User: The target is an HdeA/HdeB family protein from Alphaproteobacteria: MMLKNSIKSTACAALFVLPTFAVADDSAEQLVQDALPVMHYTCASIAEEADGDEEFVVAVVGKMTALSLYNRQINIEDHAATDEEKAQLREAFIAALSEGCAADKNALLGGVVDNAVKSTLGL

The starting design is a nanobody, numbered sequentially along its chain: QLQLVESGGGLVQAGGSMRLSCAASRNISSDEAGWHRQAPGKQRELVAKILVTGTDYADSVKGRFTISRDNTKNTVYLQMNSLKVEDTAVYYCAAGNILSPRPYWGQGTQVTVSS

Here is the predicted structure of the unmutated complex.
């Protein structure tokens, strides 16, 4: 099974997740488990909860980003190999997050993150 | 801020095995992480990396080295088998994600492979 659809179809299908890729599916389950506790945040509610704690926001966005990258099978280094390219990608990604949250503060942050991944790194 | 501390280095005979550990100060299950090495007088080179999408290895270590992660311990491992004298280097752990301003590095651990 080369397609990485397991988070959308298999992880949500509970304990019967996997007849195949034990290694790949273990990674997917860990990403989902790490992200589940934070998937309820909106742009507004994460700002309120963090109360200026930027490291908290970075950690939450990091978990959402990893899940989005896995679901889309994106390797960041295919888009940015040098330190300069990574810095430019970081700036574009932050700008996309800010724009998405400014457009609707009540949007689920996970959706805003996924849109930012798509707009800066994929389709 | 992320702090990384390598351990497990030392002296080993050629053909032997060794496992390096990289302990992180926070959960890094969502980060890119990897091992680099620097032999005396040489540039630091990538050895292995673990990405969200999978793992990748330098050609010189494929089939001999395995990178893995234990997310319950916030630790990344490098299992090194069939060690060669040419593997002698200081091994550095690195980690970060798309939001990191630059990769974070550990202090390094010396691996010496004797013939």
């Amino acid at each position: 099974m080369m397609l990485k659809n397991s988070i959308k179809s298999t992880a949500c299908a509970a304990l019967f997740v996997l007849p195949t890729f034990a290694v790949a599916d273990d990674s997917a389950e860990q990403l989902v488990q790490d992200a589940l506790p934070v998937m309820h945040y909106t742009c507004a509610s994460i700002a309120e909860e963090a109360d200026g704690d930027e490291e908290f926001v970075v950690a939450v966005v990091g978990k959402m980003t990893a899940l989005s990258l896995y679901n889309r099978q994106i390797n960041i280094e295919d888009h940015a190999a040098t330190d300069e390219e990574k810095a430019q990608l970081r700036e574009a990604f932050i700008a996309a997050l800010s724009e998405g949250c400014a457009a609707d503060k009540n949007a689920l942050l996970g959706g805003v993150v996924d849109n930012a991944v798509k707009s800066t790194l994929g389709l | 801020q992320l702090q990384l501390v390598e351990s497990g280095g030392g002296l080993v005979q050629a053909g032997g095995s060794m496992r390096l550990s990289c302990a992180a100060s926070r959960n890094i299950s969502s980060d890119e992480a990897g091992w680099h090495r620097q032999a005396p007088g040489k540039q630091r080179e990538l050895v292995a990396k673990i990405l969200v999408t999978g793992t990748d290895y330098a050609d010189s270590v494929k089939g001999r080295f395995t990178i893995s992660r234990d997310n319950t311990k916030n630790t990344v491992y490098l299992q090194m088998n069939s060690l060669k004298v040419e593997d002698t280097a200081v091994y550095y752990c690195a980690a970060g994600n798309i939001l990191s301003p630059r990769p974070y590095w550990g202090q390094g651990t010396q691996v010496t492979v004797s013939s």

How does it sit on the target?

Expert: It lies against a mostly helical surface. In CDR3, Ile98 and Leu99 meet a hydrophobic patch around the target's Phe93. In CDR2, Val52 rests against the target's Ala66, Leu69 and Tyr70, while Lys49 forms a salt bridge with the target's Glu77. In CDR1, Ser29 hydrogen-bonds to the target's Asp34. All structures and binding effects here are computed, with no experimental test.

User: What does leucine in place of the binder's Ser30 do?

Expert: Ser30, in CDR1, sits against the target's Lys63. With leucine, the design ranks far lower than the start. No reliable pose emerges, so crowding by the larger side chain is only a guess.

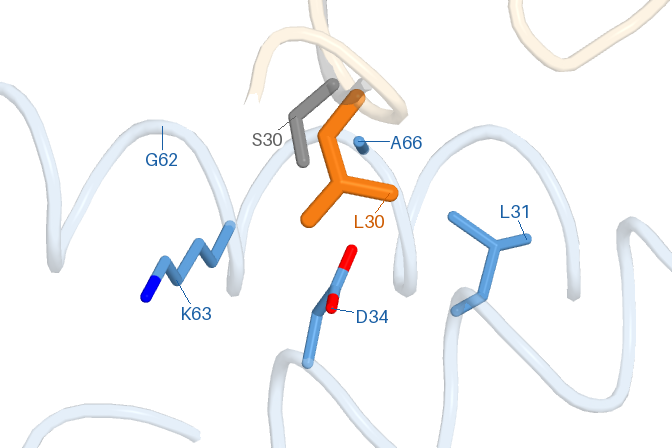
Leucine (orange) in place of Ser30 (gray), with target residues in blue, including Asp34 and Lys63. Only one of the repeated predictions is pictured each time, with dashes for its possible hydrogen bonds; the description keeps to bonds found in a majority of the models.

User: And glutamine in place of Ser100?

Expert: This CDR3 serine grazes the target's Arg90. Predicted affinity is essentially unchanged, so serine stays. Glutamine only brushes the target's Val58 and Arg90, which suggests a peripheral position.

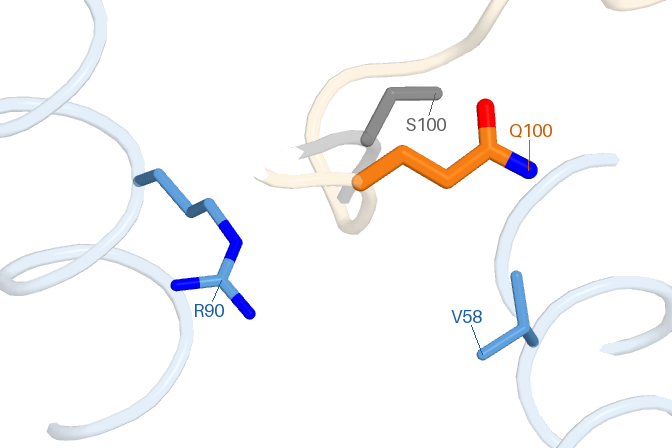
Glutamine in place of Ser100, with the target's Val58 and Arg90.

User: What about asparagine in place of Leu51?

Expert: Leu51, in CDR2, has only faint contact with the target's Asn75. The change gives a poorer predicted binder. Its placement on the target is uncertain, so contacts cannot explain the loss.

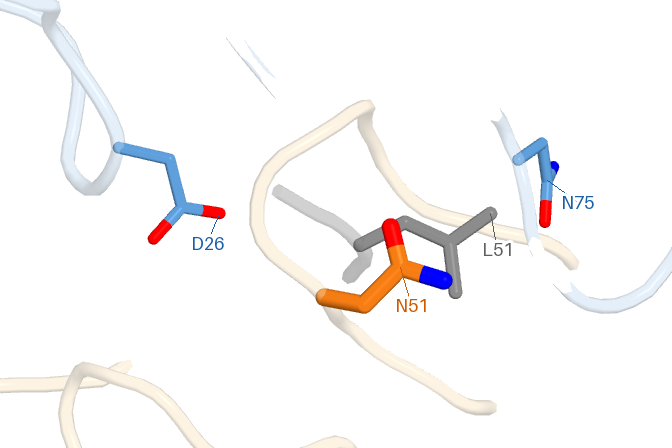
Asparagine in place of Leu51, with the target's Asp26 and Asn75.

User: How does valine in place of Thr53 fare?

Expert: Thr53, also in CDR2, leans on Gln73 in a target loop. Valine ranks higher, and this design becomes the running best. Val53 contacts the target's Tyr70, Gln73, Ile74 and Asn75, with a hydrogen bond from its backbone to Asn75, and the binder's Leu51 now meets the target's Glu77. Swapping a hydroxyl for a methyl keeps the branched shape and probably suits the nonpolar surfaces of Tyr70 and Ile74.

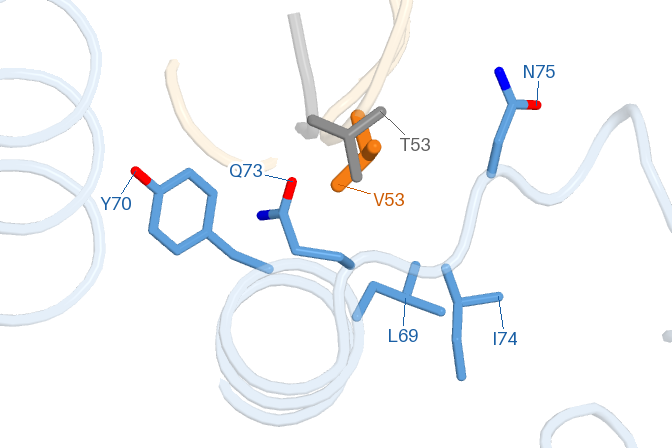
Valine in place of Thr53, with the target's Tyr70, Gln73, Ile74 and Asn75.

User: On that design, what comes of lysine in place of Tyr104?

Expert: Tyr104, in CDR3, skims the target's Glu55. The design ranks about level, and the change is not kept. Lysine finds no lasting partner, so its charge apparently goes unused despite the nearby glutamate.

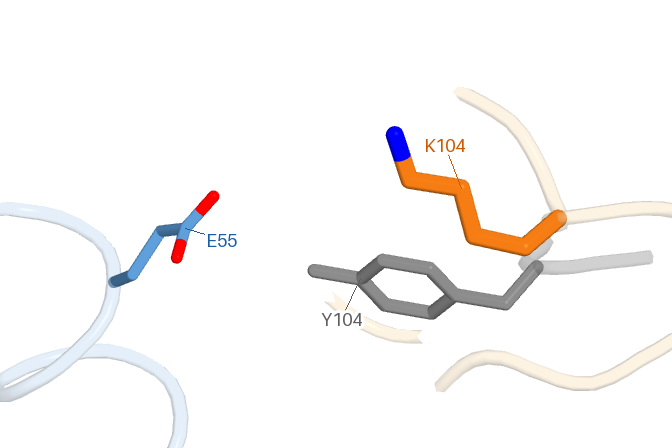
Lysine in place of Tyr104, with the target's Glu55.

User: Suppose one step puts leucine in place of Pro101 and lysine in place of Arg102?

Expert: In CDR3, Pro101 lies against the target's Arg90, while Arg102 has no stable contact. The pair brings a predicted gain, and both join the running best.

Leu101 still meets Arg90, and Lys102 stays free. The binder's Asn97 gains a hydrogen bond to the backbone of the target's Val58, and Leu99 trades the target's Val58 for Gly62. Val53 loses its backbone hydrogen bond, and Ile98 leaves the target's Leu89. Removing a rigid proline may let the loop settle differently, but neither change can be credited alone.

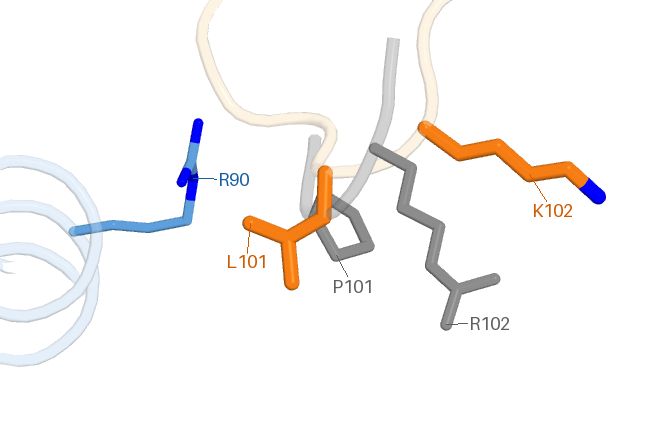
Leucine in place of Pro101 and lysine in place of Arg102, with the target's Arg90.

User: What about tryptophan in place of Val53, with asparagine in place of Tyr104?

Expert: Val53 touches the target's Tyr70 and the loop from Gln73 to Asn75; Tyr104 now has no steady partner. Predicted affinity is far lower. Trp53 keeps those neighbors and hydrogen-bonds to the backbone of Gln73, while Asn104 remains unengaged. The contacts do not explain the drop. Tryptophan may be too bulky, though the two changes cannot be separated.

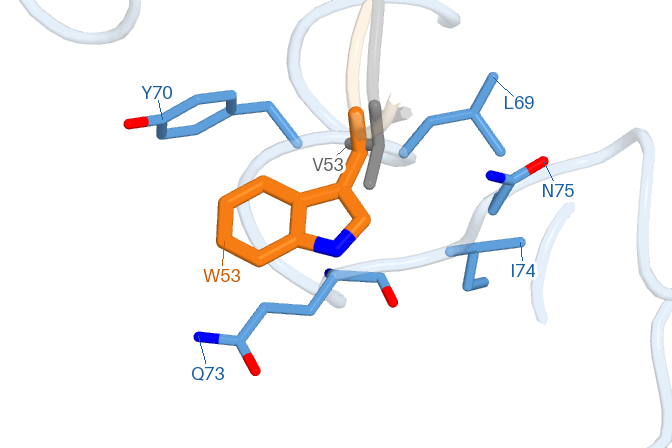
Tryptophan in place of Val53, with the target's Tyr70, Gln73, Ile74 and Asn75.

User: And tryptophan in place of Asn97?

Expert: Asn97 hydrogen-bonds to the backbone of the target's Val58. This step is a predicted loss. Tryptophan merely brushes Val58, and the binder's Leu99 loses contact with the target's Val61 and Gly62, along with its backbone hydrogen bond to Arg90. The large ring seems to remove a polar anchor and unsettle the loop.

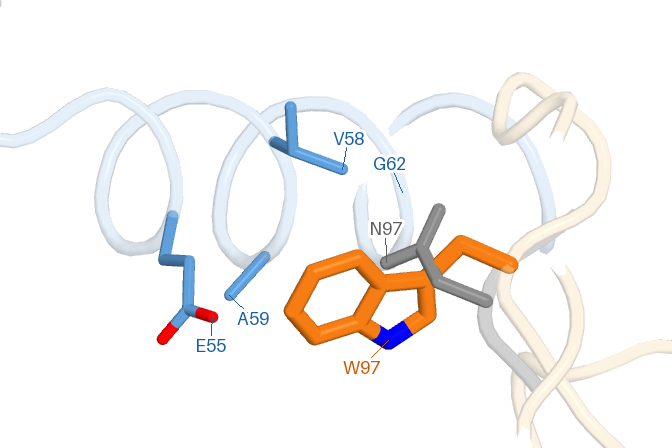
Tryptophan in place of Asn97, with the target's Glu55, Val58, Ala59 and Gly62.

User: What happens with valine in place of Leu51 and aspartate in place of Ser100?

Expert: Leu51 rests on the target's Glu77, and Ser100 lightly touches the target's Arg90. The result is a much poorer predicted binder. The pose shifts, with Val51 only grazing the target's Asn75 and Glu77, and Asp100 the target's Val58 and Arg90. Valine may lack the reach, although the added negative charge could also contribute.

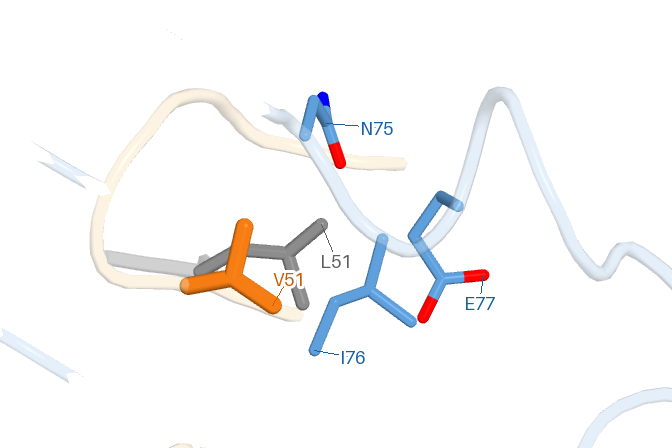
Valine in place of Leu51, with the target's Asn75, Ile76 and Glu77.

User: And serine in place of Leu51, by itself?

Expert: Again, the leucine starts against the target's Glu77. Serine ranks far below the running best. No dependable pose is found; plausibly, a small polar group cannot supply the packing that leucine does.

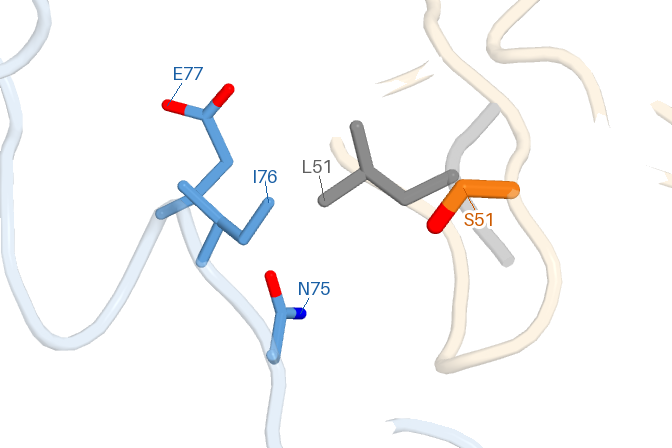
Serine in place of Leu51, with the target's Asn75, Ile76 and Glu77.

User: How about phenylalanine in place of Leu51?

Expert: This puts an aromatic ring where leucine meets the target's Glu77. Predicted affinity is lower. Phenylalanine keeps that contact, so the contacts alone give no reason, but a flat ring may fit less well than a branched chain.

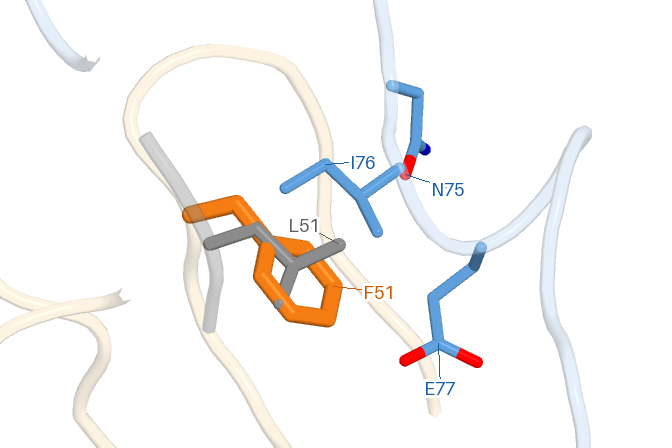
Phenylalanine in place of Leu51, with the target's Asn75, Ile76 and Glu77.

User: What does serine in place of Asp56 do?

Expert: Asp56, in CDR2, sits close to the target's Glu77, and both are negatively charged. Serine makes a better predicted binder and is carried into the running best. It hardly contacts Glu77, so the benefit probably comes from relieving repulsion.

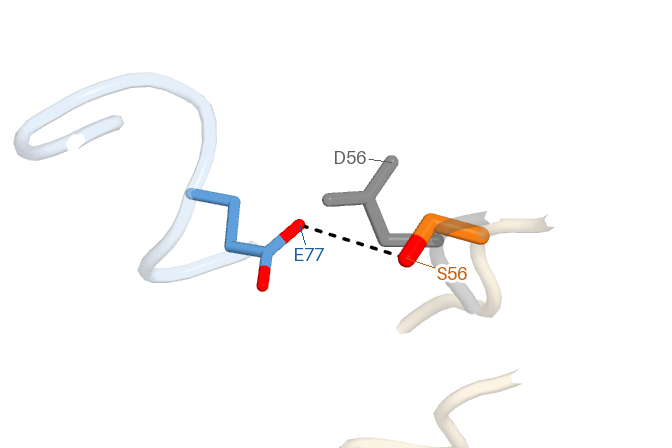
Serine in place of Asp56, with the target's Glu77.

User: In this background, how does asparagine in place of Leu51 fare?

Expert: Leu51 still lies against the target's Glu77. The predicted loss is large. Asn51 hydrogen-bonds to the target's Asn75 instead, and the binder's Val53 loses the target's Tyr70. CDR1 also gains hydrogen bonds to the target's Asp34, but these polar contacts apparently cannot make up for the lost CDR2 packing.

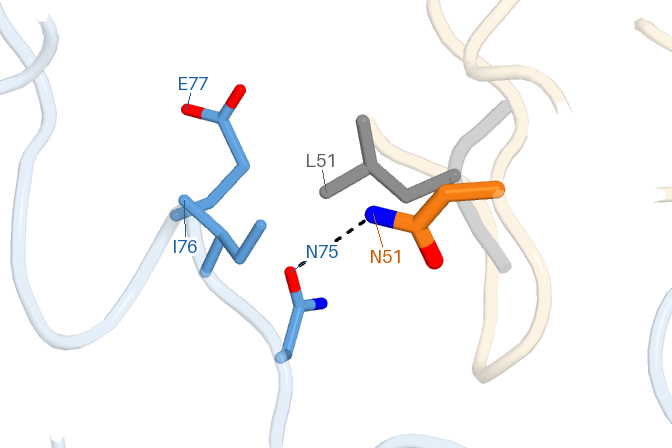
Asparagine in place of Leu51, with the target's Asn75, Ile76 and Glu77.

User: What about methionine in place of Leu101?

Expert: Leu101 presses against the target's Arg90. The ranking scarcely moves, and leucine stays. Methionine touches Arg90 more lightly, suggesting that close packing here is not critical.

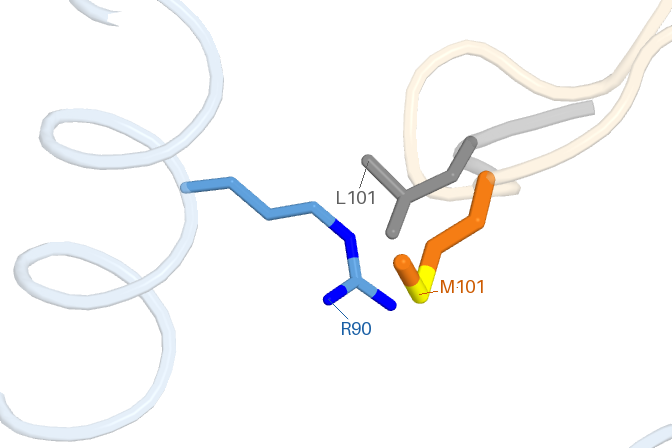
Methionine in place of Leu101, with the target's Arg90.

User: And threonine in place of Val53?

Expert: Val53 contacts the target's Tyr70, Gln73, Ile74 and Asn75. With the original threonine restored, the design ranks far lower. Thr53 still rests on Tyr70 and Gln73, but exchanges packing against Ile74 and Asn75 for hydrogen bonds to them. A hydroxyl must shed water to make such bonds, which may be why nonpolar contact is favored here.

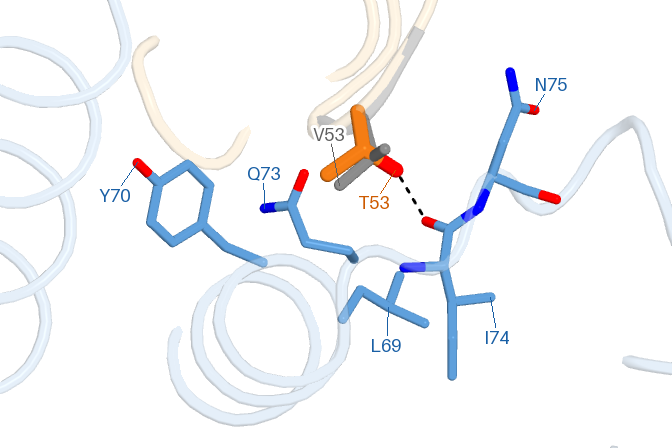
Threonine in place of Val53, with the target's Tyr70, Gln73, Ile74 and Asn75.

User: What does phenylalanine in place of Leu51 do now that the binder has Ser56?

Expert: Leucine's partner remains the target's Glu77. As before, phenylalanine gives a poorer predicted binder. The ring again reaches Glu77, which hints that shape matters as well as hydrophobicity.

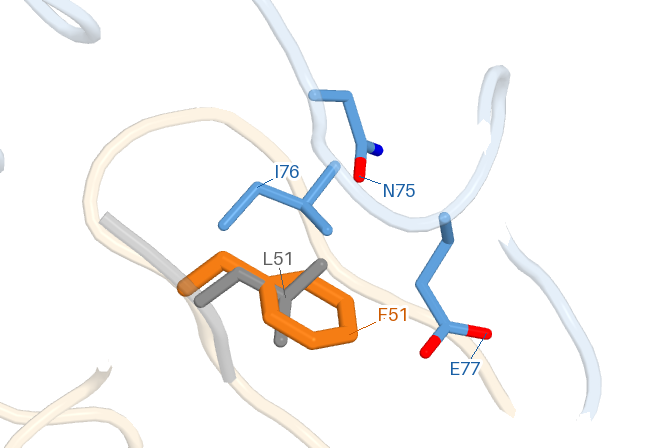
Phenylalanine in place of Leu51, with the target's Asn75, Ile76 and Glu77.

User: What about glutamine in place of Asn27, together with aspartate in place of Lys49?

Expert: Asn27, in CDR1, skims the target's Gln30 and Asp34. Lys49 forms the salt bridge to the target's Glu77, though it also lies near the target's positive Lys86. Predicted affinity is lower with the pair, so neither is kept.

Gln27 lies against the target's Asp34 and hydrogen-bonds to it, while the binder's Ser29 replaces Ser30 as another partner for Asp34. Asp49 brings a negative charge beside Glu77. Turning attraction into repulsion is the likely cause, but this step does not isolate it.

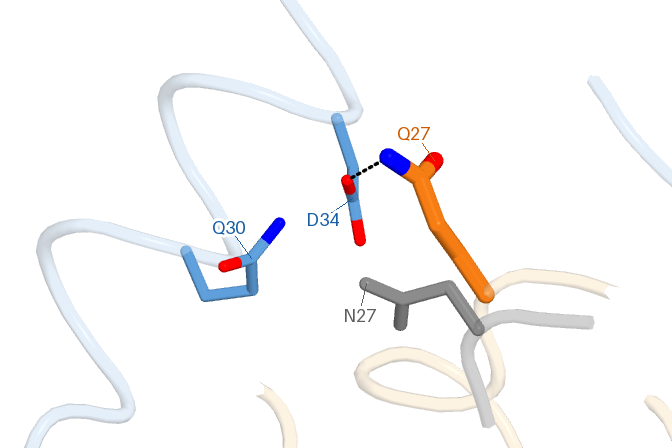
Glutamine in place of Asn27, with the target's Gln30 and Asp34.

User: Which design is best overall?

Expert: The one with valine in place of Thr53, serine in place of Asp56, leucine in place of Pro101 and lysine in place of Arg102: QLQLVESGGGLVQAGGSMRLSCAASRNISSDEAGWHRQAPGKQRELVAKILVVGTSYADSVKGRFTISRDNTKNTVYLQMNSLKVEDTAVYYCAAGNILSLKPYWGQGTQVTVSS

It ranks far higher than the start, and its interface is predicted with confidence.

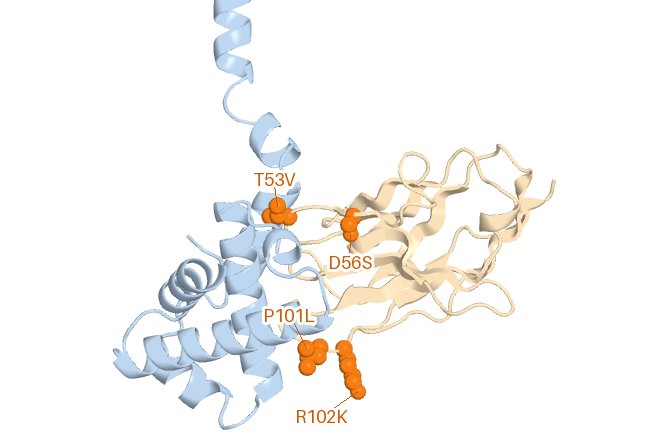
The final complex, with the target pale blue, the binder pale orange and side chains that differ from the start as orange spheres.

User: What does this target want from a binder?

Expert: In CDR2, the predictions favor branched, nonpolar side chains of particular sizes. Valine at 53 outranks threonine against the target's Tyr70 and adjoining loop, with the binder's Val52 packed alongside. Leucine at 51 outranks serine, asparagine and phenylalanine. Around the target's Glu77, they favor a neutral residue at binder position 56 and probably a positive lysine at 49.

In CDR3, the favored design has Asn97 bonded to the target's backbone, hydrophobic Ile98 and Leu99 against its helices, and leucine at 101, where methionine does about as well. Positions 98 and 99 are never varied, so their importance is inferred from contacts. In CDR1, small, polar Ser30 is preferred to leucine.

The predictions argue against bulky replacements at 30 and 97, and possibly 53, against negative charge near the target's Glu77, and against trading CDR2's nonpolar packing for extra hydrogen bonds.